User: The target is Cnidarian restricted protein from the jellyfish Clytia hemisphaerica, though the sequence may cover only one domain of it. Which part does the binder cover?
Target sequence: MVLFGGRTSQYLLLLLLSIVPINASKYWQKIPENNHGIQPTTIVNEAEDLQPNNLVLFIPILSNEWIVQLHFKLLAEHAGESKWCNIIHVTKGQNNIVYGDRTPAIFFDKTTMRLGIGSAVNGSKNYARYPTVQYNTEYNVEIHQRDKSGGVYKYSILLNGEEIHSIDNTQAQQFYDMKVYISDPWFPACNGWIKHVKITNFL
The binder is a nanobody, numbered sequentially along its chain.
Starting template: EVQLVESGGGLVQAGGSLGLSCSASGLTFSRSLMGWYRQAPGKQREFVARITVGGNTNYADTVKGRFTISRDNAKNTVYLQMNSLKPEDTAVYYCSSIGGGLPHYWGQGTLVTVSS

Predicted structure:
Amino acid sequence: MVLFGGRTSQYLLLLLLSIVPINASKYWQKIPENNHGIQPTTIVNEAEDLQPNNLVLFIPILSNEWIVQLHFKLLAEHAGESKWCNIIHVTKGQNNIVYGDRTPAIFFDKTTMRLGIGSAVNGSKNYARYPTVQYNTEYNVEIHQRDKSGGVYKYSILLNGEEIHSIDNTQAQQFYDMKVYISDPWFPACNGWIKHVKITNFL
Amino acid sequence: EVQLVESGGGLVQAGGSLGLSCSASGLTFSRSLMGWYRQAPGKQREFVARITVGGNTNYADTVKGRFTISRDNAKNTVYLQMNSLKPEDTAVYYCSSIGGGLPHYWGQGTLVTVSS
Repeated sequence: MVLFGGRTSQYLLLLLLSIVPINASKYWQKIPENNHGIQPTTIVNEAEDLQPNNLVLFIPILSNEWIVQLHFKLLAEHAGESKWCNIIHVTKGQNNIVYGDRTPAIFFDKTTMRLGIGSAVNGSKNYARYPTVQYNTEYNVEIHQRDKSGGVYKYSILLNGEEIHSIDNTQAQQFYDMKVYISDPWFPACNGWIKHVKITNFL
Repeated sequence: EVQLVESGGGLVQAGGSLGLSCSASGLTFSRSLMGWYRQAPGKQREFVARITVGGNTNYADTVKGRFTISRDNAKNTVYLQMNSLKPEDTAVYYCSSIGGGLPHYWGQGTLVTVSS
């Protein structure tokens, strides 16, 4: 059984193997992540309605390694002609102009009932995944970019505690003067609420 | 060193009003999320109000319509105007800040006592 310890075989992760975690071998308990003593910062704890163009705060330096967590519920279709609405957007400053303008950003498409979860991954300004969701259902979304080895980071998305996507990011980058919107100024706010918004910035 | 200093607490009769203020230093106030929390004896600290960099406000359901949060970036000060006070509002009120690097900073607290 592989235990913790950054998988004390970190060098095995680096050079010899793209080690595929053997999580399908059974439902072993998840190995707790090593957070280096860094605690999440809770930005929103109690549920609040999403509001467009709501600049919450600035992050002067966002590490290559980070976690963004939130709970949300979509109550109904958002108004207006845009297919997309925004839930949260962490950006260097723009909607999607440069690498780092989505790190991450979460949208919802009312015509397909899918989220758009996009981040700066492997040179893509908007490396996006599109899980299906439903109205009037609470979801827990976690987006992780965690140190793996040798300048490579594991980018992963969890939905309700289950990893639905994972990829190595070989072009993770520290970003400066980041803005946190809940929700952004480029799309309508989704019709719903958000709570338990936490950001962990591994500096 | 970040410092948040609350003032304006005191004893007030039910139905009355009280204004709290919080002076901030050691942080970039205009880029920070500011808020108020409270802790009644024997209870956990609970959210009261917050105001974002962009000026959007959010309130706990128990204080909506009675309390107003505001900020003055020129004075590095956040305010909480409390109206129609109830005995249930009795608590130590804490100023809070998130910014600069995401550490959550807290003031020392100011006591508000609402008598019947």

Advisor: It covers mainly two stretches of strand on the target, T41 to V44 and N54 to I59, plus I199 and N201. Nearby loops add E48, Q51, N53, P60 and D177. The surface is mixed: greasy side chains such as I43, V56, L57 and I59 sit beside polar N54 and acidic E48 and D177. The nanobody meets it with all three CDRs, and the CDR2 backbone pairs with the target strand around L55 and V56. None of this has been tested at the bench; the structures and the outcomes alike are model-based predictions.

User: Start with CDR1. Is binding to the target preserved, improved, or reduced following L33T?

Advisor: In the template, the binder's L33 rests against target I43 and V56. Predicted outcome: reduced, and by a large margin. The model gives no trustworthy placement for T33, so there are no new contacts to read. A likely reason is that threonine, smaller and more polar, fills the greasy patch less well. The template stays as it was.

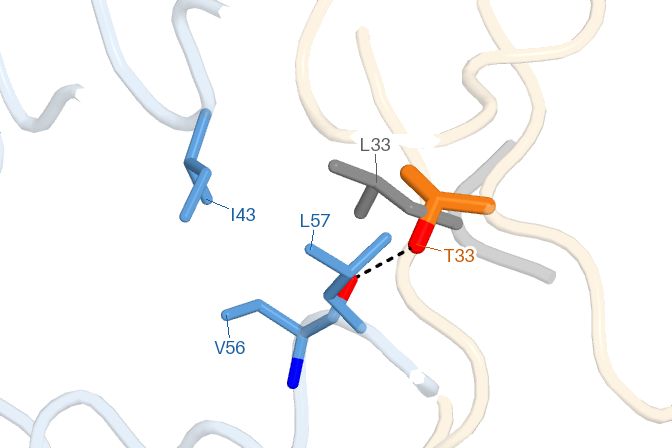
L33T on the binder, with the old side chain in gray, the new one in orange and target residues I43, V56 and L57 in blue. Each close-up shows one of several predicted models, with close polar atoms joined by dashes; some don't hold up in repeat predictions, and the text doesn't count them.

User: Same position, longer side chain. Is L33Q likely to make the binder stickier toward the target?

Advisor: The residue replaced is again L33, with its contacts to target I43 and V56. No, it is likely less sticky, according to the prediction. The Q33 side chain hydrogen-bonds to the backbone of I43, but the leucine's packing is gone. Two backbone pairings also disappear: binder R31 with target F58, and binder V53 with target L55. One polar bond probably doesn't repay the lost greasy contact. L33 stays.

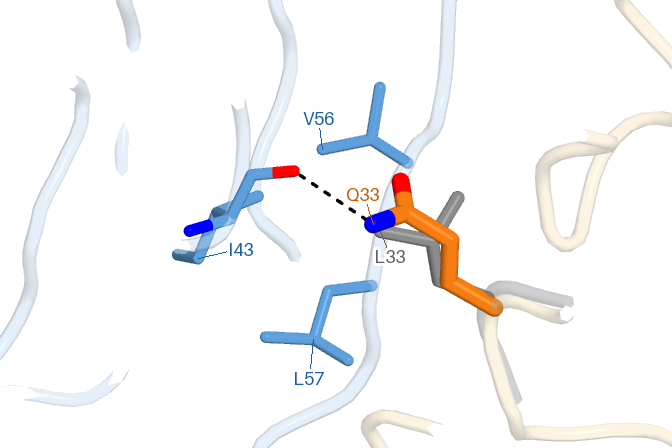
L33Q on the binder, beside target residues I43, V56 and L57.

User: Now CDR2. What's the binding outcome of T52I?

Advisor: T52 on the binder hydrogen-bonds through its side chain to target N54 and to the backbone of L55, and it also touches V56. The model expects a reduction. I52 keeps the V56 contact but has no group to make either hydrogen bond. The binder's Y37 and F47 pick up contacts with target N45, while L33 loses V56 and V53 loses its backbone bond to L55. The missing polar bonds are a plausible cause. The change is dropped.

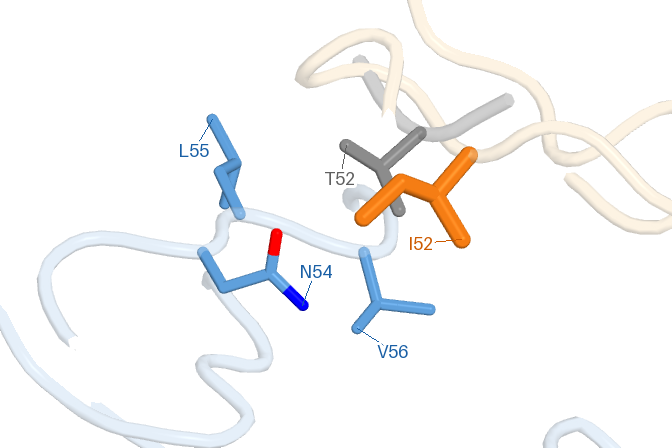
T52I on the binder, beside target residues N54, L55 and V56.

User: If R50K were adopted, would it be worth keeping for binding purposes?

Advisor: The binder's R50 forms a salt bridge with target E48. Yes, predicted binding improves with the change. K50 keeps that salt bridge and adds a side-chain hydrogen bond to the backbone of target I43. Both residues are positively charged, so the extra bond may be what helps. The template now carries R50K.

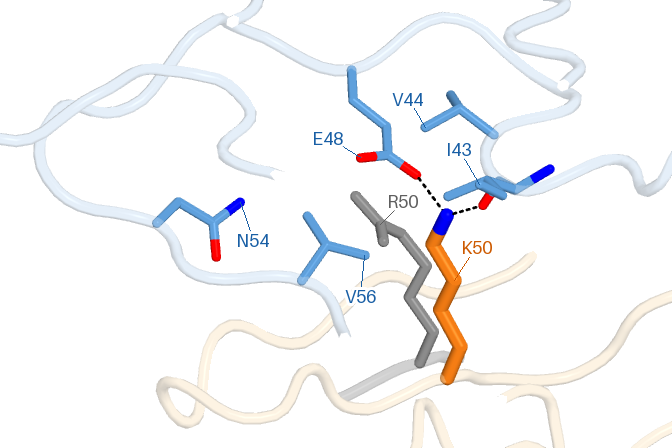
R50K on the binder, beside target residues I43, V44, E48, N54 and V56.

User: Back to position 33. For the L33P variant, indicate the direction of any change in binding to the target.

Advisor: In the current template, L33 leans on target V56. Downward: binding is predicted to deteriorate badly. The model can't settle P33 into a reliable pose, so the contacts offer no explanation. Proline is less bulky than leucine and stiffens the backbone, and either could plausibly hurt here. The template is unchanged.

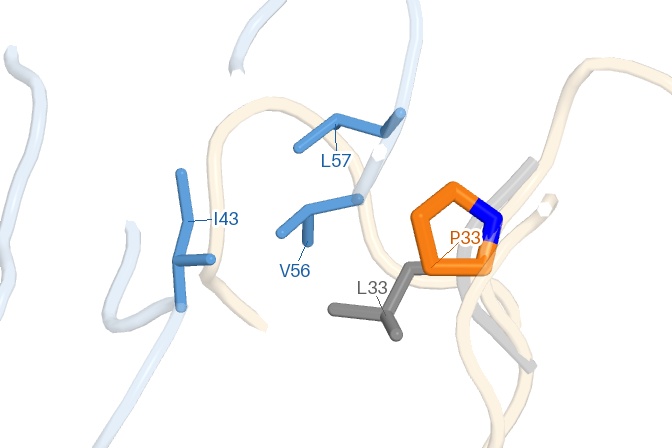
L33P laid onto the earlier design's pose, beside target residues I43, V56 and L57.

User: On to CDR3. Is binding preserved, improved, or reduced following I98G?

Advisor: The binder's I98 packs against target T41 and L57. The prediction is reduced binding, with a large drop. No dependable pose comes back for G98. Glycine has no side chain to cover those two residues, which probably accounts for much of the loss. I98 remains.

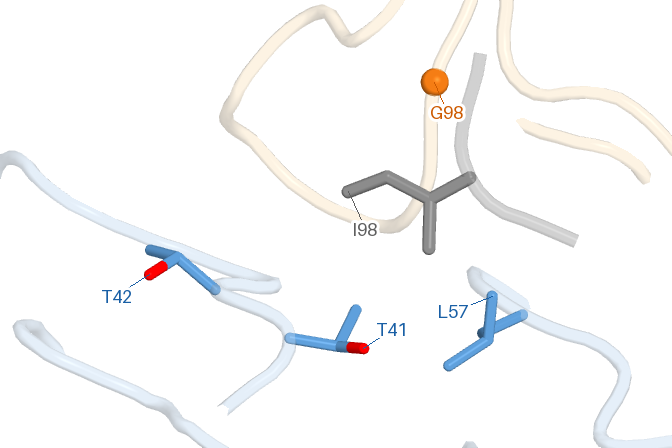
I98G on the binder, beside target residues T41, T42 and L57.

User: Is G54S, in CDR2, likely to make the binder stickier?

Advisor: The binder's G54 has only its backbone to offer, and that pairs with the backbone of target L55. Yes, the modelling says likely stickier. S54 keeps the pairing, and its side chain adds hydrogen bonds to target N54 and to the backbone of L55, along with some packing on L55. The binder's N56 gives up its own hydrogen bond to N54. The small hydroxyl group probably pays its way through those added bonds. The template now carries R50K and G54S.

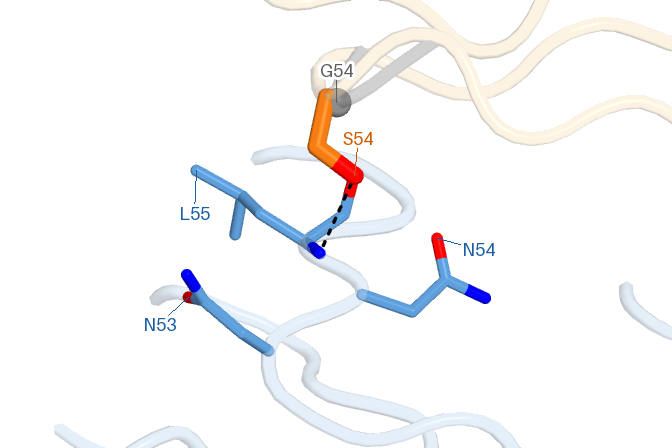
G54S on the binder, beside target residues N53, N54 and L55.

User: Next door, what's the binding outcome of V53L?

Advisor: V53 on the binder pairs through its backbone with target L55 and V56, and its side chain lies along L55 to F58. A reduction is predicted, and a large one. L53 still packs on the same four residues, but both backbone bonds are lost. So are R31's backbone bond to F58, T52's bond to the L55 backbone and L33's contact with V56. New contacts from F47 to target E46 and from N56 to target N54 don't compensate. Leucine is just as greasy but larger, so the extra bulk may disturb the strand pairing. V53 stays.

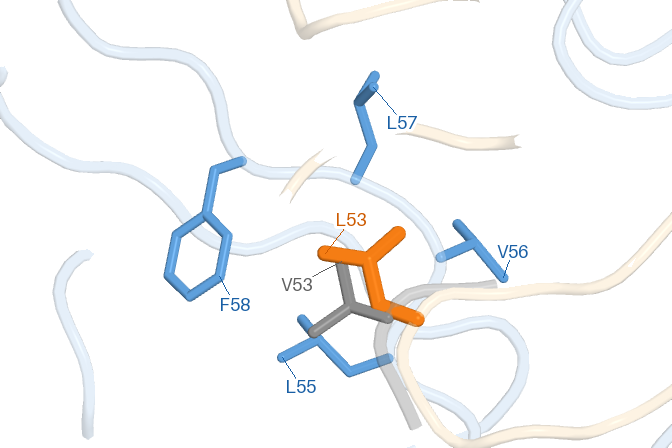
V53L on the binder, beside target residues L55, V56, L57 and F58.

User: If T52D were adopted, would it be worth keeping?

Advisor: The binder's T52 still bonds to target N54 and the L55 backbone, and rests on V56. No, binding is predicted to decline with it, and steeply. The model finds no pose for D52 that can be trusted. Aspartate's negative charge probably suits a spot next to greasy V56 poorly. The template keeps T52.

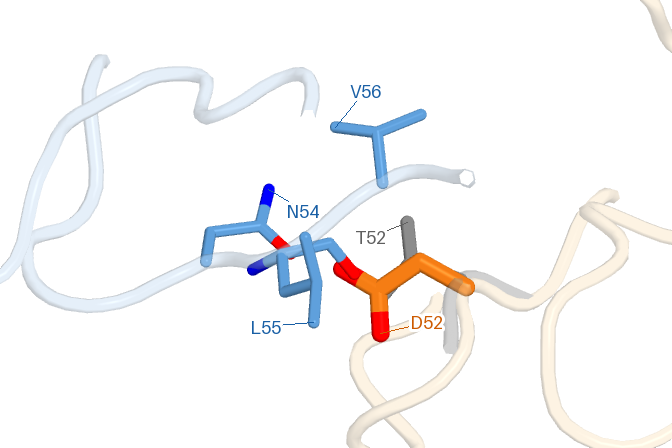
T52D laid onto the earlier design's pose, beside target residues N54, L55 and V56.

User: For the L102D variant in CDR3, which direction does binding go?

Advisor: L102's backbone hydrogen-bonds to target T41, while its side chain packs on T41, I59 and I199. Downward: the model has binding deteriorating. D102 keeps only a glancing contact with T41. A charged side chain is a likely mismatch for a pocket lined by two isoleucines. The template doesn't change.

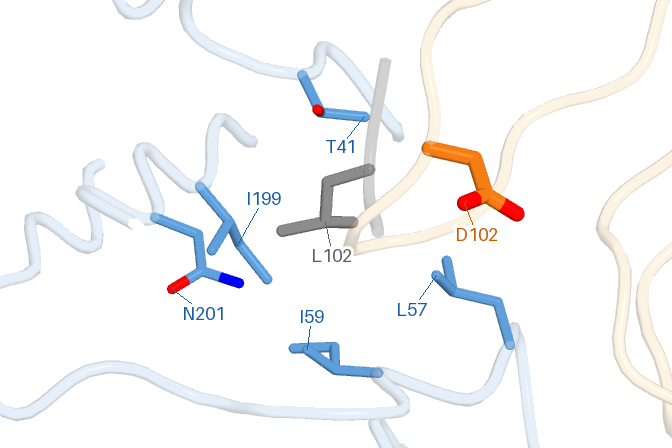
L102D on the binder, beside target residues T41, L57, I59, I199 and N201.

User: Is binding preserved, improved, or reduced following I98K?

Advisor: The binder's I98 covers target T41 and L57. Reduced, by the model's estimate. The K98 side chain hydrogen-bonds to the backbone of T42, but isoleucine's packing is lost, and neighbouring L102 also lets go of T41, I59 and I199. The likely cost is greasy contact given up at two positions for one polar bond. I98 stays in place.

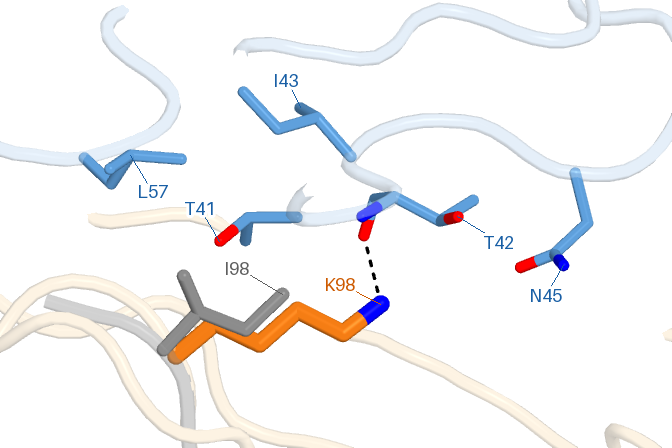
I98K on the binder, beside target residues T41, T42, I43, N45 and L57.

User: Is P103I likely to make the binder stickier?

Advisor: P103, at the far end of CDR3, makes only slight contact with target T41. Yes, likely stickier, as predicted. Yet I103 has no lasting contact with the target, and V53 loses its packing on L57. The contacts don't explain this gain, so it is best treated as an unexplained prediction. The template now carries R50K, G54S and P103I.

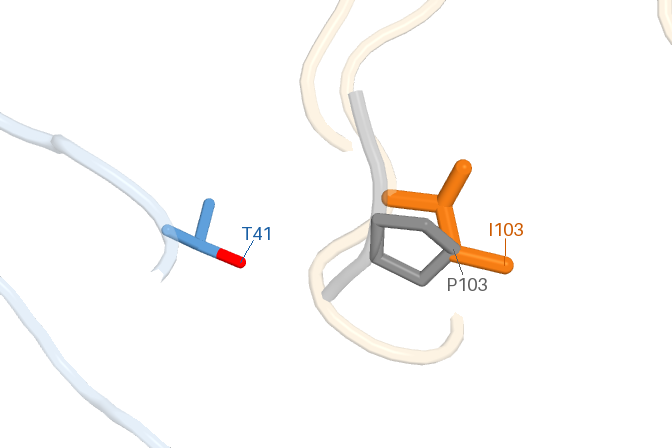
P103I on the binder, beside target residue T41.

User: What's the binding outcome of R31Q, in CDR1?

Advisor: The binder's R31 pairs with target F58 through its backbone, packs on F58 and forms a salt bridge with D177. No meaningful shift is predicted. Q31 keeps both contacts with F58 and loses only the salt bridge, since glutamine carries no charge. That bridge seems to contribute little here. The template keeps R31.

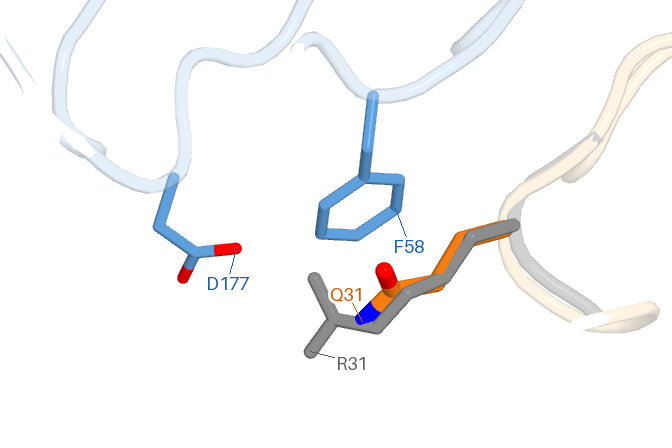
R31Q on the binder, beside target residues F58 and D177.

User: If L102N were adopted, would it be worth keeping?

Advisor: L102 still has its backbone bond to target T41 and its packing on T41, I59 and I199. No, predicted binding declines with it. N102 keeps the backbone bond and the T41 contact but loses both isoleucines. Elsewhere, L33 loses L57 and I98 loses I43. Even without a charge, a polar side chain seems a poor match for this greasy pocket. L102 stays.

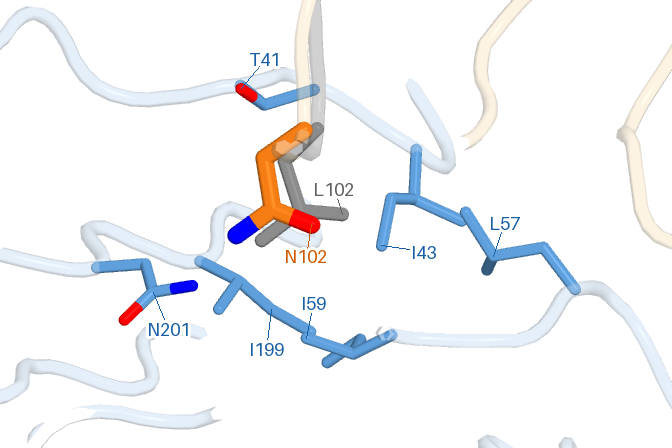
L102N on the binder, beside target residues T41, I43, L57, I59, I199 and N201.

User: For S54I, which direction does binding go?

Advisor: The binder's S54 has side-chain hydrogen bonds to target N54 and the L55 backbone, as well as its own backbone pairing with L55. Downward: the model expects weaker binding. I54 keeps the pairing and packs on N54 and L55, but its side chain can't hydrogen-bond. N56 regains its bond to N54, which isn't enough to offset the change. The lost polar bonds are the likely reason. S54 stays.

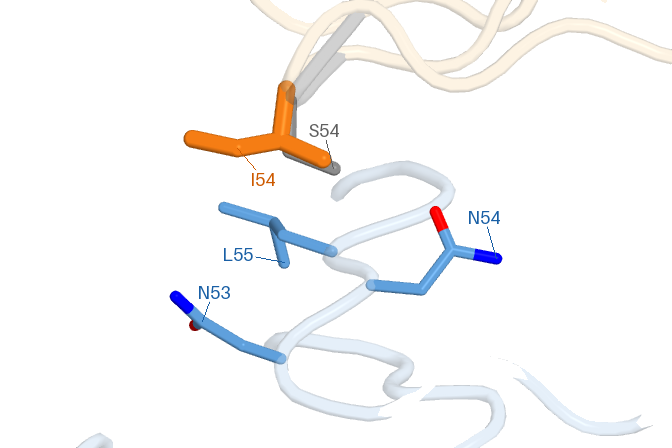
S54I on the binder, beside target residues N53, N54 and L55.

User: Is binding preserved, improved, or reduced following T52W?

Advisor: T52 bonds to target N54 and the L55 backbone, and packs on N54 and V56. Reduced, and the predicted drop is large. W52 spreads over I43, V44 and V56 but makes neither hydrogen bond. V53, S54 and N56 gain contacts with the target, while R31 loses its backbone bond to F58 and L33 loses V56 and L57. Tryptophan's bulk probably pushes neighbouring contacts out of place. The template keeps T52.

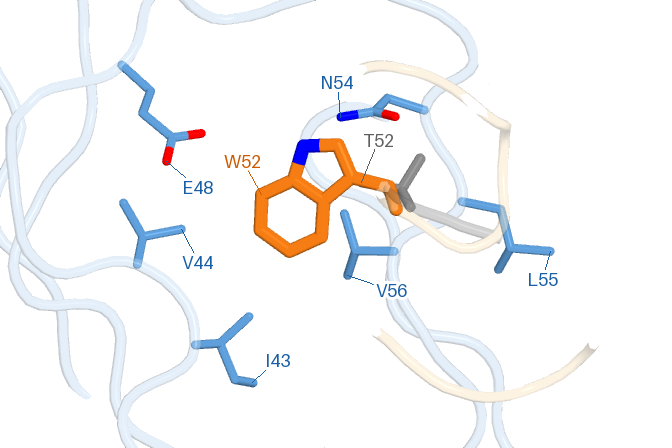
T52W on the binder, beside target residues I43, V44, E48, N54, L55 and V56.

User: Which design comes out best overall?

Advisor: The template with R50K, G54S and P103I, which is predicted to bind far better than the starting nanobody.
Best design: EVQLVESGGGLVQAGGSLGLSCSASGLTFSRSLMGWYRQAPGKQREFVAKITVSGNTNYADTVKGRFTISRDNAKNTVYLQMNSLKPEDTAVYYCSSIGGGLIHYWGQGTLVTVSS

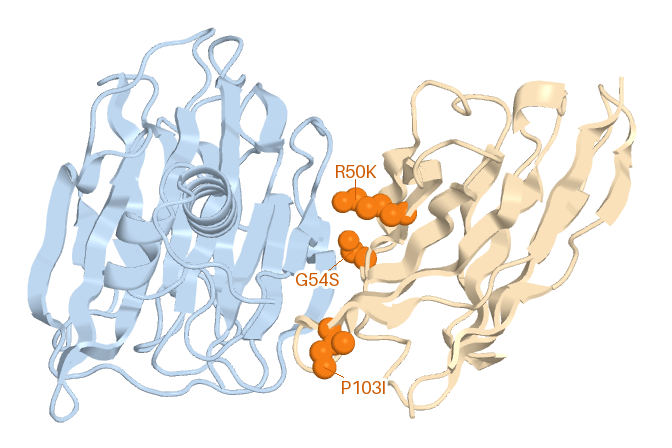
The whole complex, with the target in pale blue, the binder in pale orange and the side chains that differ from the start as orange spheres.

User: So what does this target want from a binder?

Advisor: The predictions favor greasy side chains at three binder positions. L33 covers V56 and L57, and threonine, glutamine and proline all do worse there. I98 covers T41, I43 and L57, and both glycine and lysine fall short. L102 sits against T41, I59 and I199, where aspartate and asparagine both lose ground.

CDR2 needs more precise chemistry. Position 52 favors threonine, small and able to hydrogen-bond to N54 and the L55 backbone; isoleucine, aspartate and tryptophan are all predicted to be worse. Position 54 favors serine over both glycine and isoleucine, again with hydrogen bonds to N54 and L55. Position 53 favors valine, since the larger leucine comes with lost strand pairing. Position 50 wants a positive charge facing E48, with lysine preferred to arginine.

Two positions call for caution. At 31, glutamine does about as well as arginine, so the salt bridge to D177 looks dispensable, while the backbone pairing with F58 is present in both versions. At 103, isoleucine is favored over proline for reasons the contacts don't show.

What to avoid, then, is polar or charged side chains against the greasy patch, extra bulk at 52 and 53, and swaps at 52 or 54 that give up hydrogen bonds for grease alone.